Designing a nanobody against a Bacteroidota solute-binding protein

Our target was a Bacteroidota protein containing a solute-binding protein family 3/N-terminal domain, and the site on it was made mostly of loops. Every structure and outcome here was computed, and none rests on a binding measurement.

The target sequence: MKFYVLLAFLVTACNFPKDPENTFENAQEHQLKIGVTENIPFTSKNEEGKEIDFLKEFARSENLETEFIYGSESDLIEKLEKREIAILAGGFDKNTIWVKKAGLSRPYDSVHVFLIPKGENKLLQHLELFIHKNKQP

The starting nanobody, 119 residues long: QVQLVESGGGLVQPGGSLRLSCAASGSLSGLDAMGWYRQAPGEQRESVASMLDDGTAYYADSVKGRFTISRDNAKNTVALQMNSLKPEDTAVYYCHAMLIRDGREINYWGQGTQVTVSS

In silico complex, binder last:
Amino acid sequence: MKFYVLLAFLVTACNFPKDPENTFENAQEHQLKIGVTENIPFTSKNEEGKEIDFLKEFARSENLETEFIYGSESDLIEKLEKREIAILAGGFDKNTIWVKKAGLSRPYDSVHVFLIPKGENKLLQHLELFIHKNKQP
Amino acid sequence: QVQLVESGGGLVQPGGSLRLSCAASGSLSGLDAMGWYRQAPGEQRESVASMLDDGTAYYADSVKGRFTISRDNAKNTVALQMNSLKPEDTAVYYCHAMLIRDGREINYWGQGTQVTVSS
Repeated sequence: MKFYVLLAFLVTACNFPKDPENTFENAQEHQLKIGVTENIPFTSKNEEGKEIDFLKEFARSENLETEFIYGSESDLIEKLEKREIAILAGGFDKNTIWVKKAGLSRPYDSVHVFLIPKGENKLLQHLELFIHKNKQP
Repeated sequence: QVQLVESGGGLVQPGGSLRLSCAASGSLSGLDAMGWYRQAPGEQRESVASMLDDGTAYYADSVKGRFTISRDNAKNTVALQMNSLKPEDTAVYYCHAMLIRDGREINYWGQGTQVTVSS
């Protein structure tokens, strides 16, 4: 009797979902996967560019490891929708055609945004706080 | 209102050098970036180099170490020193400028100057 009651309490103590897709938590456990489409001076090959430098500092501030994944814009949007990447960088304008497929950060320079998977509010909050505090690229 | 005028193109042998120059007409200061694009026949236009208003420069991998961008913000000019030129550098080179104003990105393009690298 007592042992079944203990089991029931353990089962009812299970964690509830925090974010729909847990993108931020998954980055903490693995790597922050950043899709990059080349658009100089924002992004360049060899992990160089204004936005890449910014995202390296963001990841460092959050104690996250990074992985950069290069590709075409359309291929990376598909990966973003599948949560295979957490952030897409490439000098995207706040008026991007991708607003129906991706969430947008606030602009870091009045025009340019990062793309994130839709509905990943915790990732968005962390990124936007970093943008606010740093007012960079 | 802003006009970009390129100069310095021409024919050069492999291993040679050219210097491209571009001036923005008018008294427009505060350009957020100036740079160079190129387009070879049958190919898409590609970025070559760009310099931000703080002097930070970025290069395409294919030209890194051979090309040097420089900028004079007071004169609204940008230059591209092209050394160790190769036949694959043959293209029309376009001056480019970017202005971020009132929440909008405004892009200006020059007419282009031909660079031909051939023996």

Numbering runs sequentially along each chain, without an antibody scheme. At the start, the binder's CDR2 residues S50, L52 and Y58 gathered around target P41, with Y58 also reaching target G49 and K50. In the framework, S47 lay against target I40, D61 hydrogen-bonded to target N46, and K64 formed a salt bridge with target E48. In CDR3, M98 rested on target F42, while I100 and E105 met target H112. All replacements were in the binder, and each variant was compared with its parent, the best design up to that point.

1. I100L/R104K sharply reduced predicted binding. In the parent, CDR3 residue I100 leaned on target H112, and R104 only grazed target V111. The variant could not be placed reliably on the target, so its contacts were unknown. Both replacements were chemically conservative, and this pair alone could not tell us which mattered.

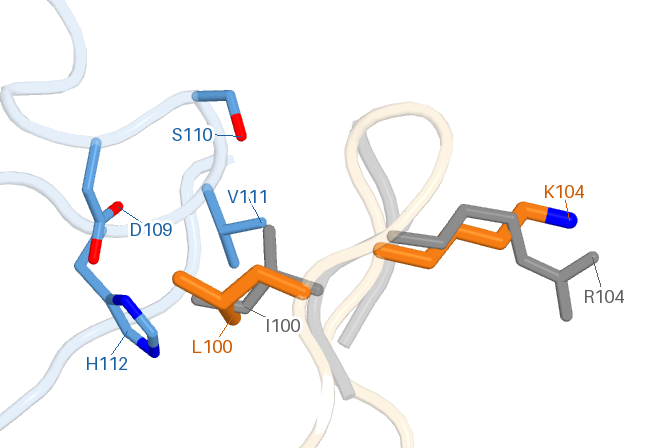
I100L/R104K near target D109, S110, V111 and H112, with old side chains in gray, new ones in orange and target residues in blue. Throughout, dashed lines are the polar contacts of just the one model drawn; only those that persist from model to model count as bonds in the text.

2. I100L by itself came out behind in the prediction, though less severely, and again the binding geometry was uncertain. Leucine has the same size and hydrophobic character as isoleucine but branches one carbon farther from the backbone. That suggested that shape mattered beside target H112.

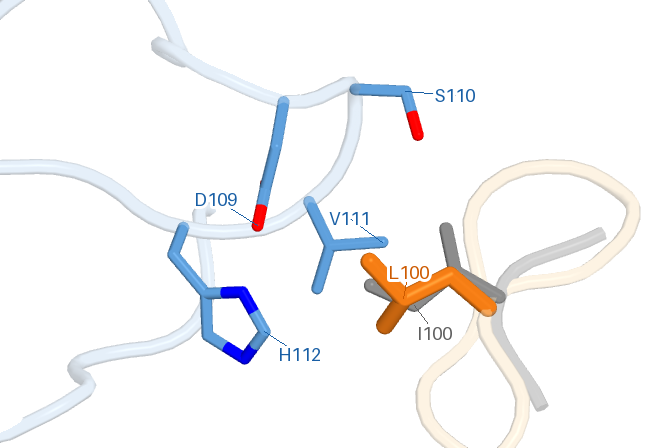
I100L beside target residues D109 through H112.

3. S50L, in CDR2, was expected to reduce affinity greatly. The small serine had sat directly against target P41, whereas the leucine variant gave no dependable model of the complex. A hydrophobic side chain often suits a proline ring, but here there may have been too little room for one.

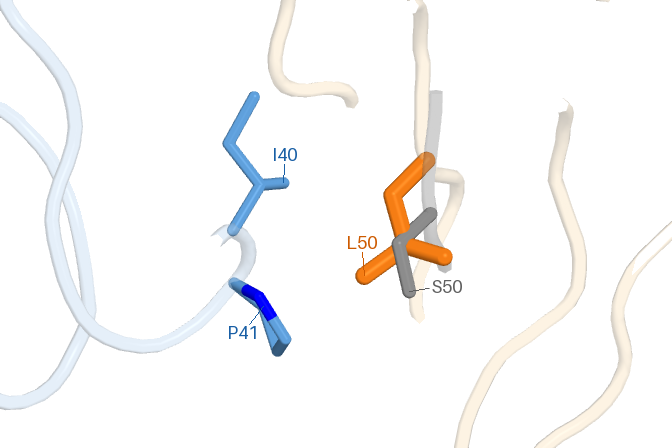
S50L with target I40 and P41.

4. With S50Y/Y58L, predicted binding was reduced. Both CDR2 positions had touched target P41, and Y58 had also covered target G49 and K50. One side chain grew while the other shrank, and the resulting pose was too uncertain to show what either contributed. We kept the starting design.

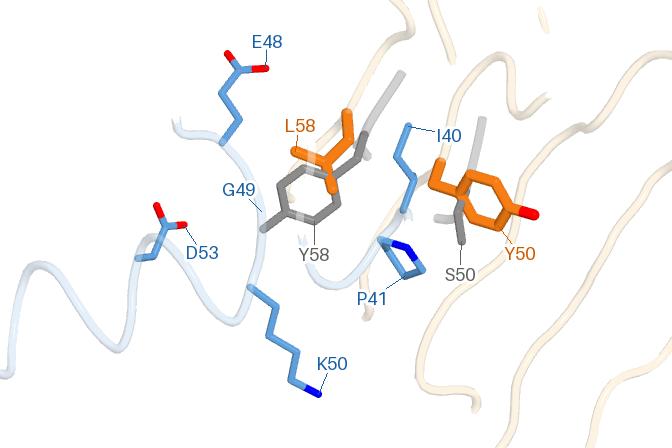
S50Y/Y58L among target I40, P41, E48, G49, K50 and D53.

5. Y59K/G103L fell far behind in the prediction. Y59 in CDR2 had only brushed target I40 and S44, and G103 in CDR3 lay just within reach of target K94, S110 and V111. Such light contacts did not explain the loss, and no trustworthy pose emerged. Losing either an aromatic ring or a flexible glycine could have disturbed the binder's own structure.

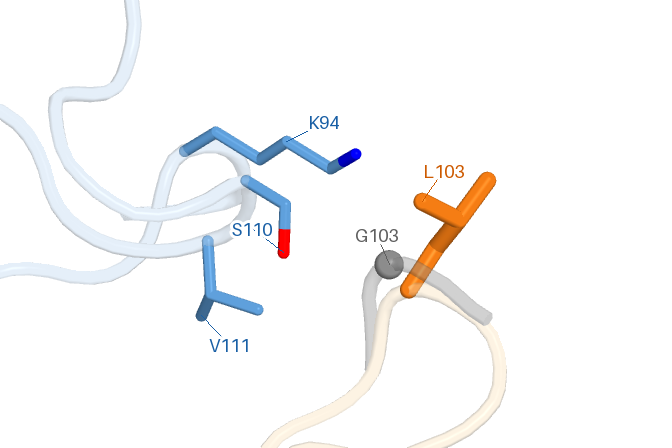
G103L near target K94, S110 and V111.

6. E105N brought a large drop in predicted binding. This CDR3 glutamate had hydrogen-bonded to target H112, and with asparagine the binder's position became uncertain. Asparagine can also form hydrogen bonds, but it is shorter and uncharged, so the histidine probably needed glutamate's reach, its charge, or both.

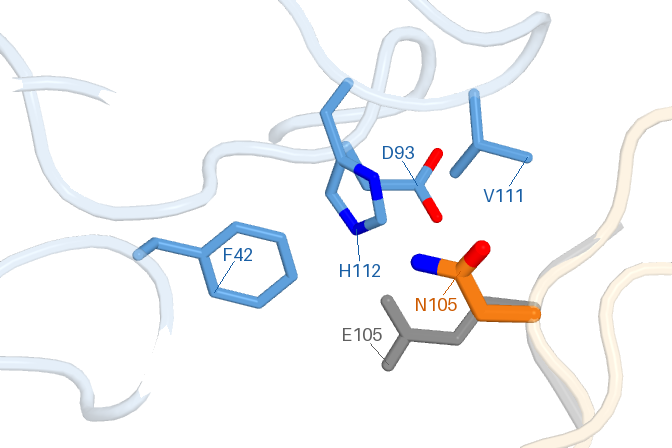
E105N, laid onto the parent's pose, with target F42, D93, V111 and H112.

7. For S50W, the prediction was again far below the parent. The largest side chain took the place of a serine that touched target P41, and no reliable arrangement of the two proteins was found. Together with the leucine result, this pointed to tight space beside the proline.

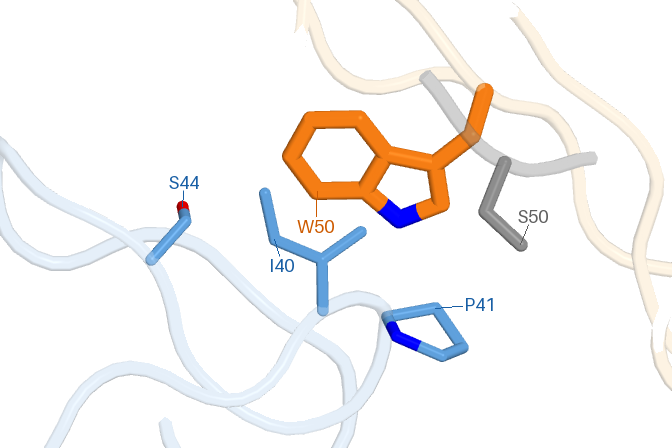
S50W next to target I40, P41 and S44.

8. T56R/R104K was expected to enhance affinity greatly, and it became the new parent. T56 in CDR2 had made no lasting contact, but the long, positively charged arginine reached a helix of the target and formed a salt bridge with D53. K104 merely grazed target V111, as R104 had. The salt bridge was the likelier source of the gain, although this variant did not separate the two replacements.

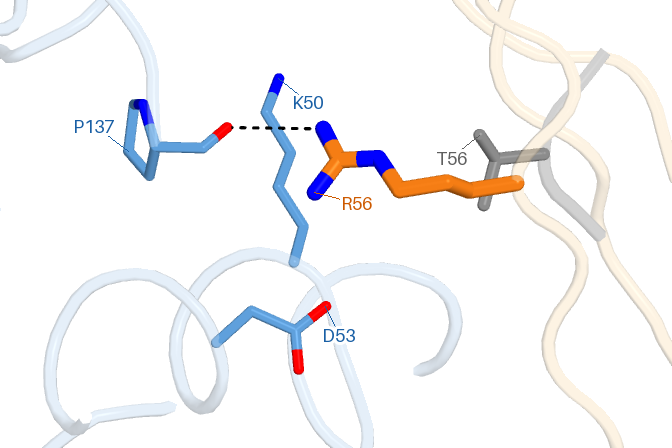
T56R with target K50, D53 and P137.

9. I100L, now on the new parent, came out far behind in the prediction. Isoleucine had rested against target D109 and H112, and leucine kept both while adding V111. The contacts therefore did not explain the loss. Touching more of the target was no guarantee of a better design, and isoleucine may simply have suited the loop's shape better.

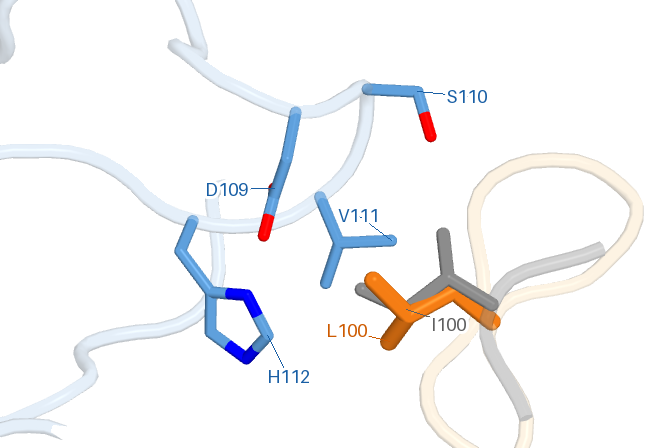
I100L against target D109, S110, V111 and H112.

10. Predicted binding fell steeply with I100L/E105R. In the parent, I100 lay against target D109 and H112, and E105 hydrogen-bonded to that same histidine. The variant had no well-defined pose. Reversing the charge at position 105 plausibly broke the hydrogen bond, but I100L was already costly alone, so we could not judge the arginine's share.

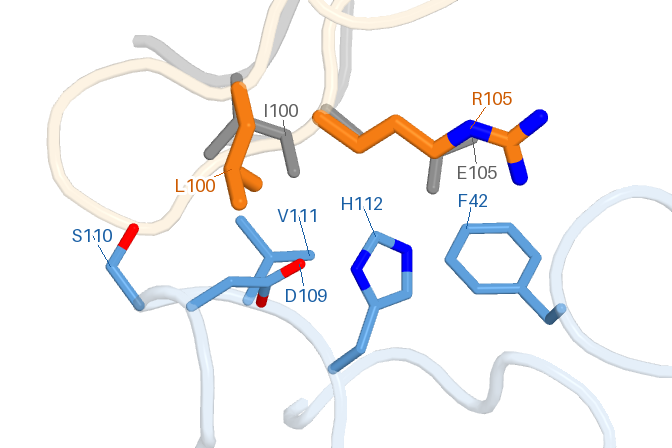
I100L/E105R, laid onto the parent's pose, with target F42 and D109 through H112.

11. R56S was expected to reduce affinity. The salt bridge to target D53 disappeared, and the short, neutral serine found no regular partner. Because K104 was still present, this variant isolated position 56 and supported the idea that the arginine itself was contributing.

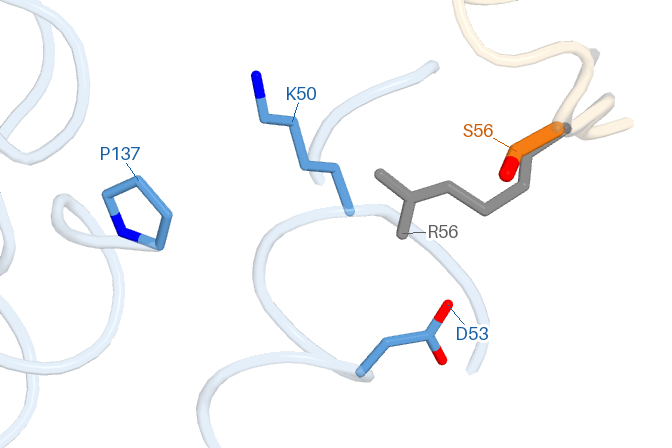
R56S near target K50, D53 and P137.

12. R56L left predicted binding greatly reduced, and the complex could no longer be modelled with any certainty. Leucine offered nothing to replace the arginine's charge pairing with target D53. Its poorer showing than serine might reflect the cost of putting a hydrophobic group in polar surroundings.

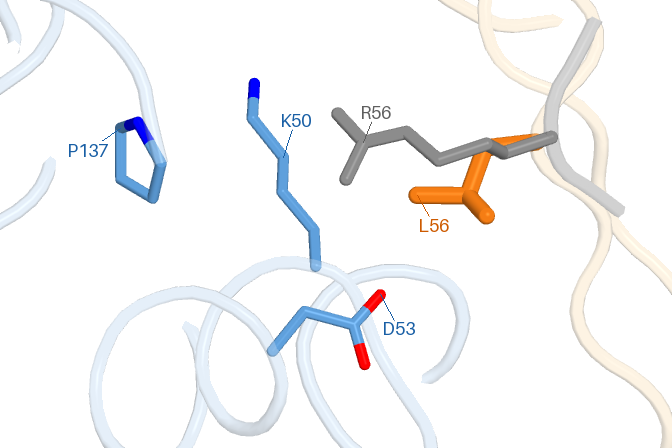
R56L, laid onto the parent's pose, with target K50, D53 and P137.

13. Y58M finished well behind the parent in the prediction, a large loss. This CDR2 tyrosine had lain against target P41, E48, G49 and K50 and hydrogen-bonded to target D53. Methionine kept the first three contacts but lost K50 and D53, and binder S50 also came away from target P41. The flexible chain may have seated this part of the binder less well.

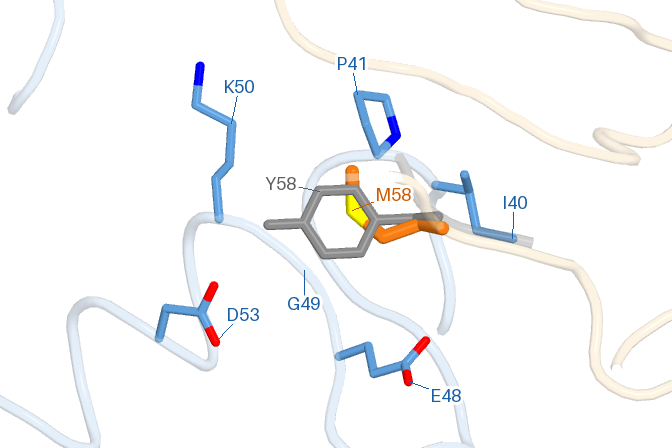
Y58M surrounded by target I40, P41, E48, G49, K50 and D53.

14. With M98I, predicted binding was essentially unchanged. Both methionine and isoleucine at this CDR3 position rested on target F42, so the aromatic ring seemed content with either hydrophobic partner. With no gain to carry forward, M98 stayed.

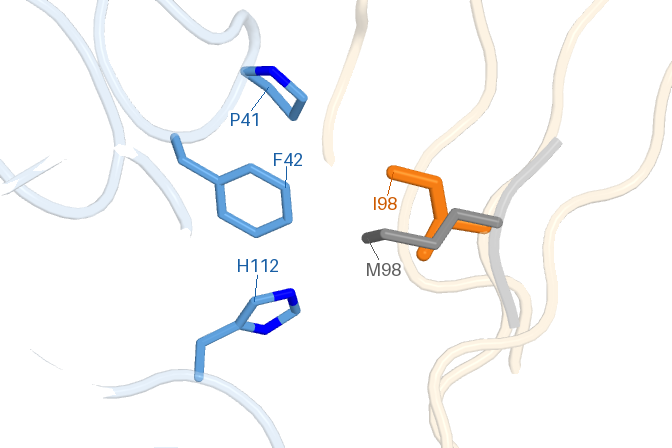
M98I beside target P41, F42 and H112.

15. R56T/G103D was expected to weaken binding considerably. Returning to threonine removed the salt bridge with target D53. The aspartate, like the glycine before it, only skimmed target K94, S110 and V111, forming no salt bridge with the lysine. Binder Y58 gained a hydrogen bond to the backbone of target K50, evidently without making up the difference. The loss fitted the other replacements of R56, leaving the effect of D103 unresolved.

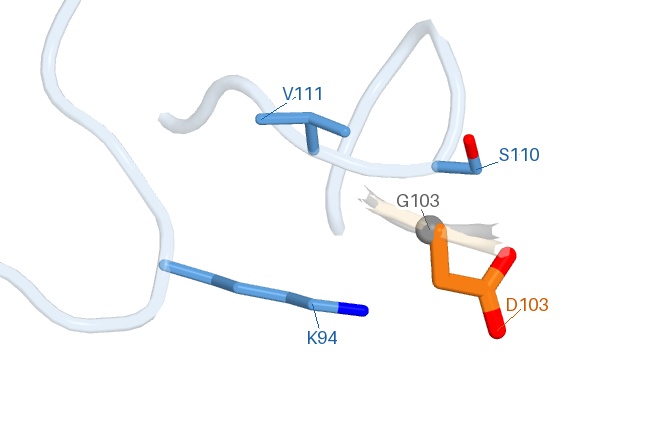
G103D near target K94, S110 and V111.

16. Y58V came out ahead in the prediction and became the parent. Valine gave up the tyrosine's contact with target K50 and its hydrogen bond to target D53, kept P41, E48 and G49, and added I40. Next door, binder Y59 gained a backbone hydrogen bond to target N46. Methionine had lost the same two partners, so those losses alone could not account for its result. More likely, the compact valine let this strand settle closer to the target loop.

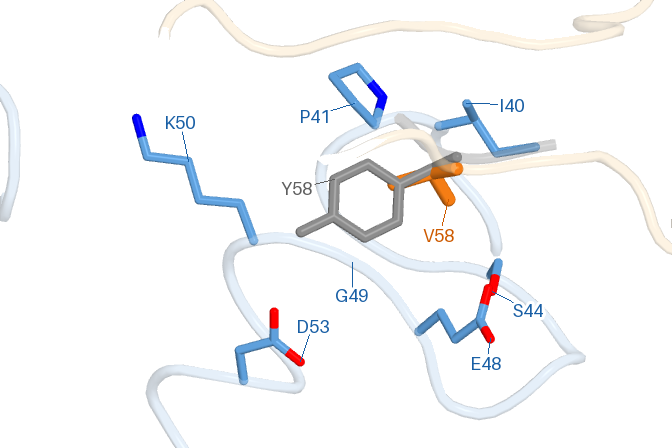
Y58V among target I40, P41, S44, E48, G49, K50 and D53.

17. Predicted binding improved with D32I, which we carried forward. The CDR1 aspartate had made no consistent contact, whereas isoleucine lay against target F42. Trading a charged group for a hydrophobic one probably gave that aromatic ring a better neighbour. The gain came even though binder I100 lost its contact with target H112.

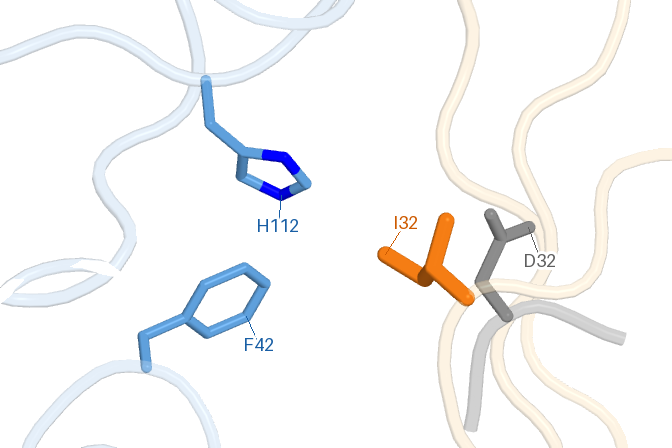
D32I with target F42 and H112.

18. S50D/G103N dropped far behind in the prediction. D50 still touched target P41, but binder V58 lost its contact with that proline, while R56 pressed closer to target D53. In CDR3, the backbone hydrogen bond from G103 to target K94 gave way to a hydrogen bond from N103 to target S110. A charge beside the proline or the loss of glycine's flexibility could have been responsible, and the pair did not distinguish them.

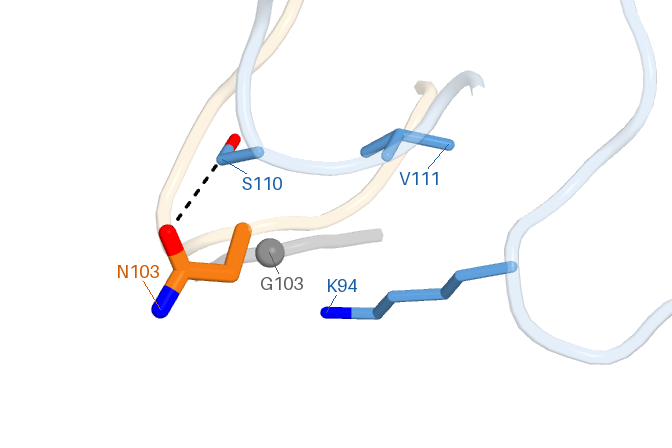
G103N beside target K94, S110 and V111.

The best design overall was thus the one from variant 17, carrying D32I/T56R/Y58V/R104K. It came out far ahead of the start in the prediction, with a confidently modelled interface.

Its sequence: QVQLVESGGGLVQPGGSLRLSCAASGSLSGLIAMGWYRQAPGEQRESVASMLDDGRAVYADSVKGRFTISRDNAKNTVALQMNSLKPEDTAVYYCHAMLIRDGKEINYWGQGTQVTVSS

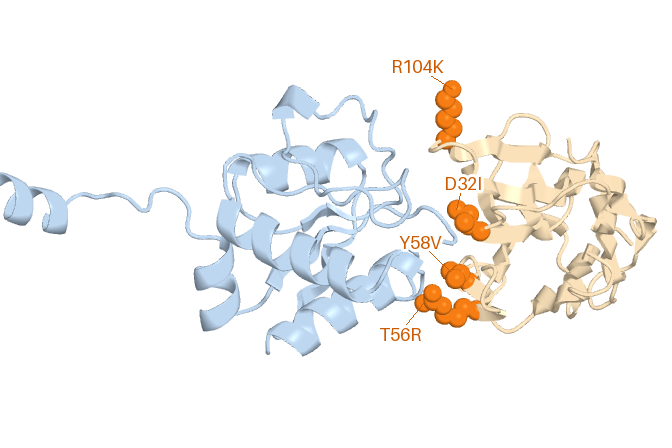
The whole final complex, with the target in pale blue, the binder in pale orange and the side chains that differ from the start as orange spheres.

So what did this target want? At its I40, P41 and F42 patch, the predictions favored close-fitting, mostly hydrophobic side chains. Binder A33, S50, L52 and V58 surrounded the proline, and S47 and V58 met I40. Position 58 did best with compact valine, ahead of tyrosine and methionine. Target F42 was best served by isoleucine at binder position 32, together with methionine or isoleucine at 98.

Around that patch, the predictions favored specific polar partners: arginine at binder position 56 for target D53, and glutamate at 105 for target H112. I100, finally resting against target D109 and V111, was preferred to leucine. Binder K64 paired with target E48, and the backbones of binder Y59 and G103 bonded to target N46 and K94, although none of these was tested alone. K104 came along with R56 and showed no benefit of its own.

The predictions argued against bulk at binder position 50, leucine at 100, methionine at 58, and giving up the charged side chains at 56 and 105. Every variant that replaced G103 also fell behind, but always with a second replacement, so keeping that glycine was the cautious choice.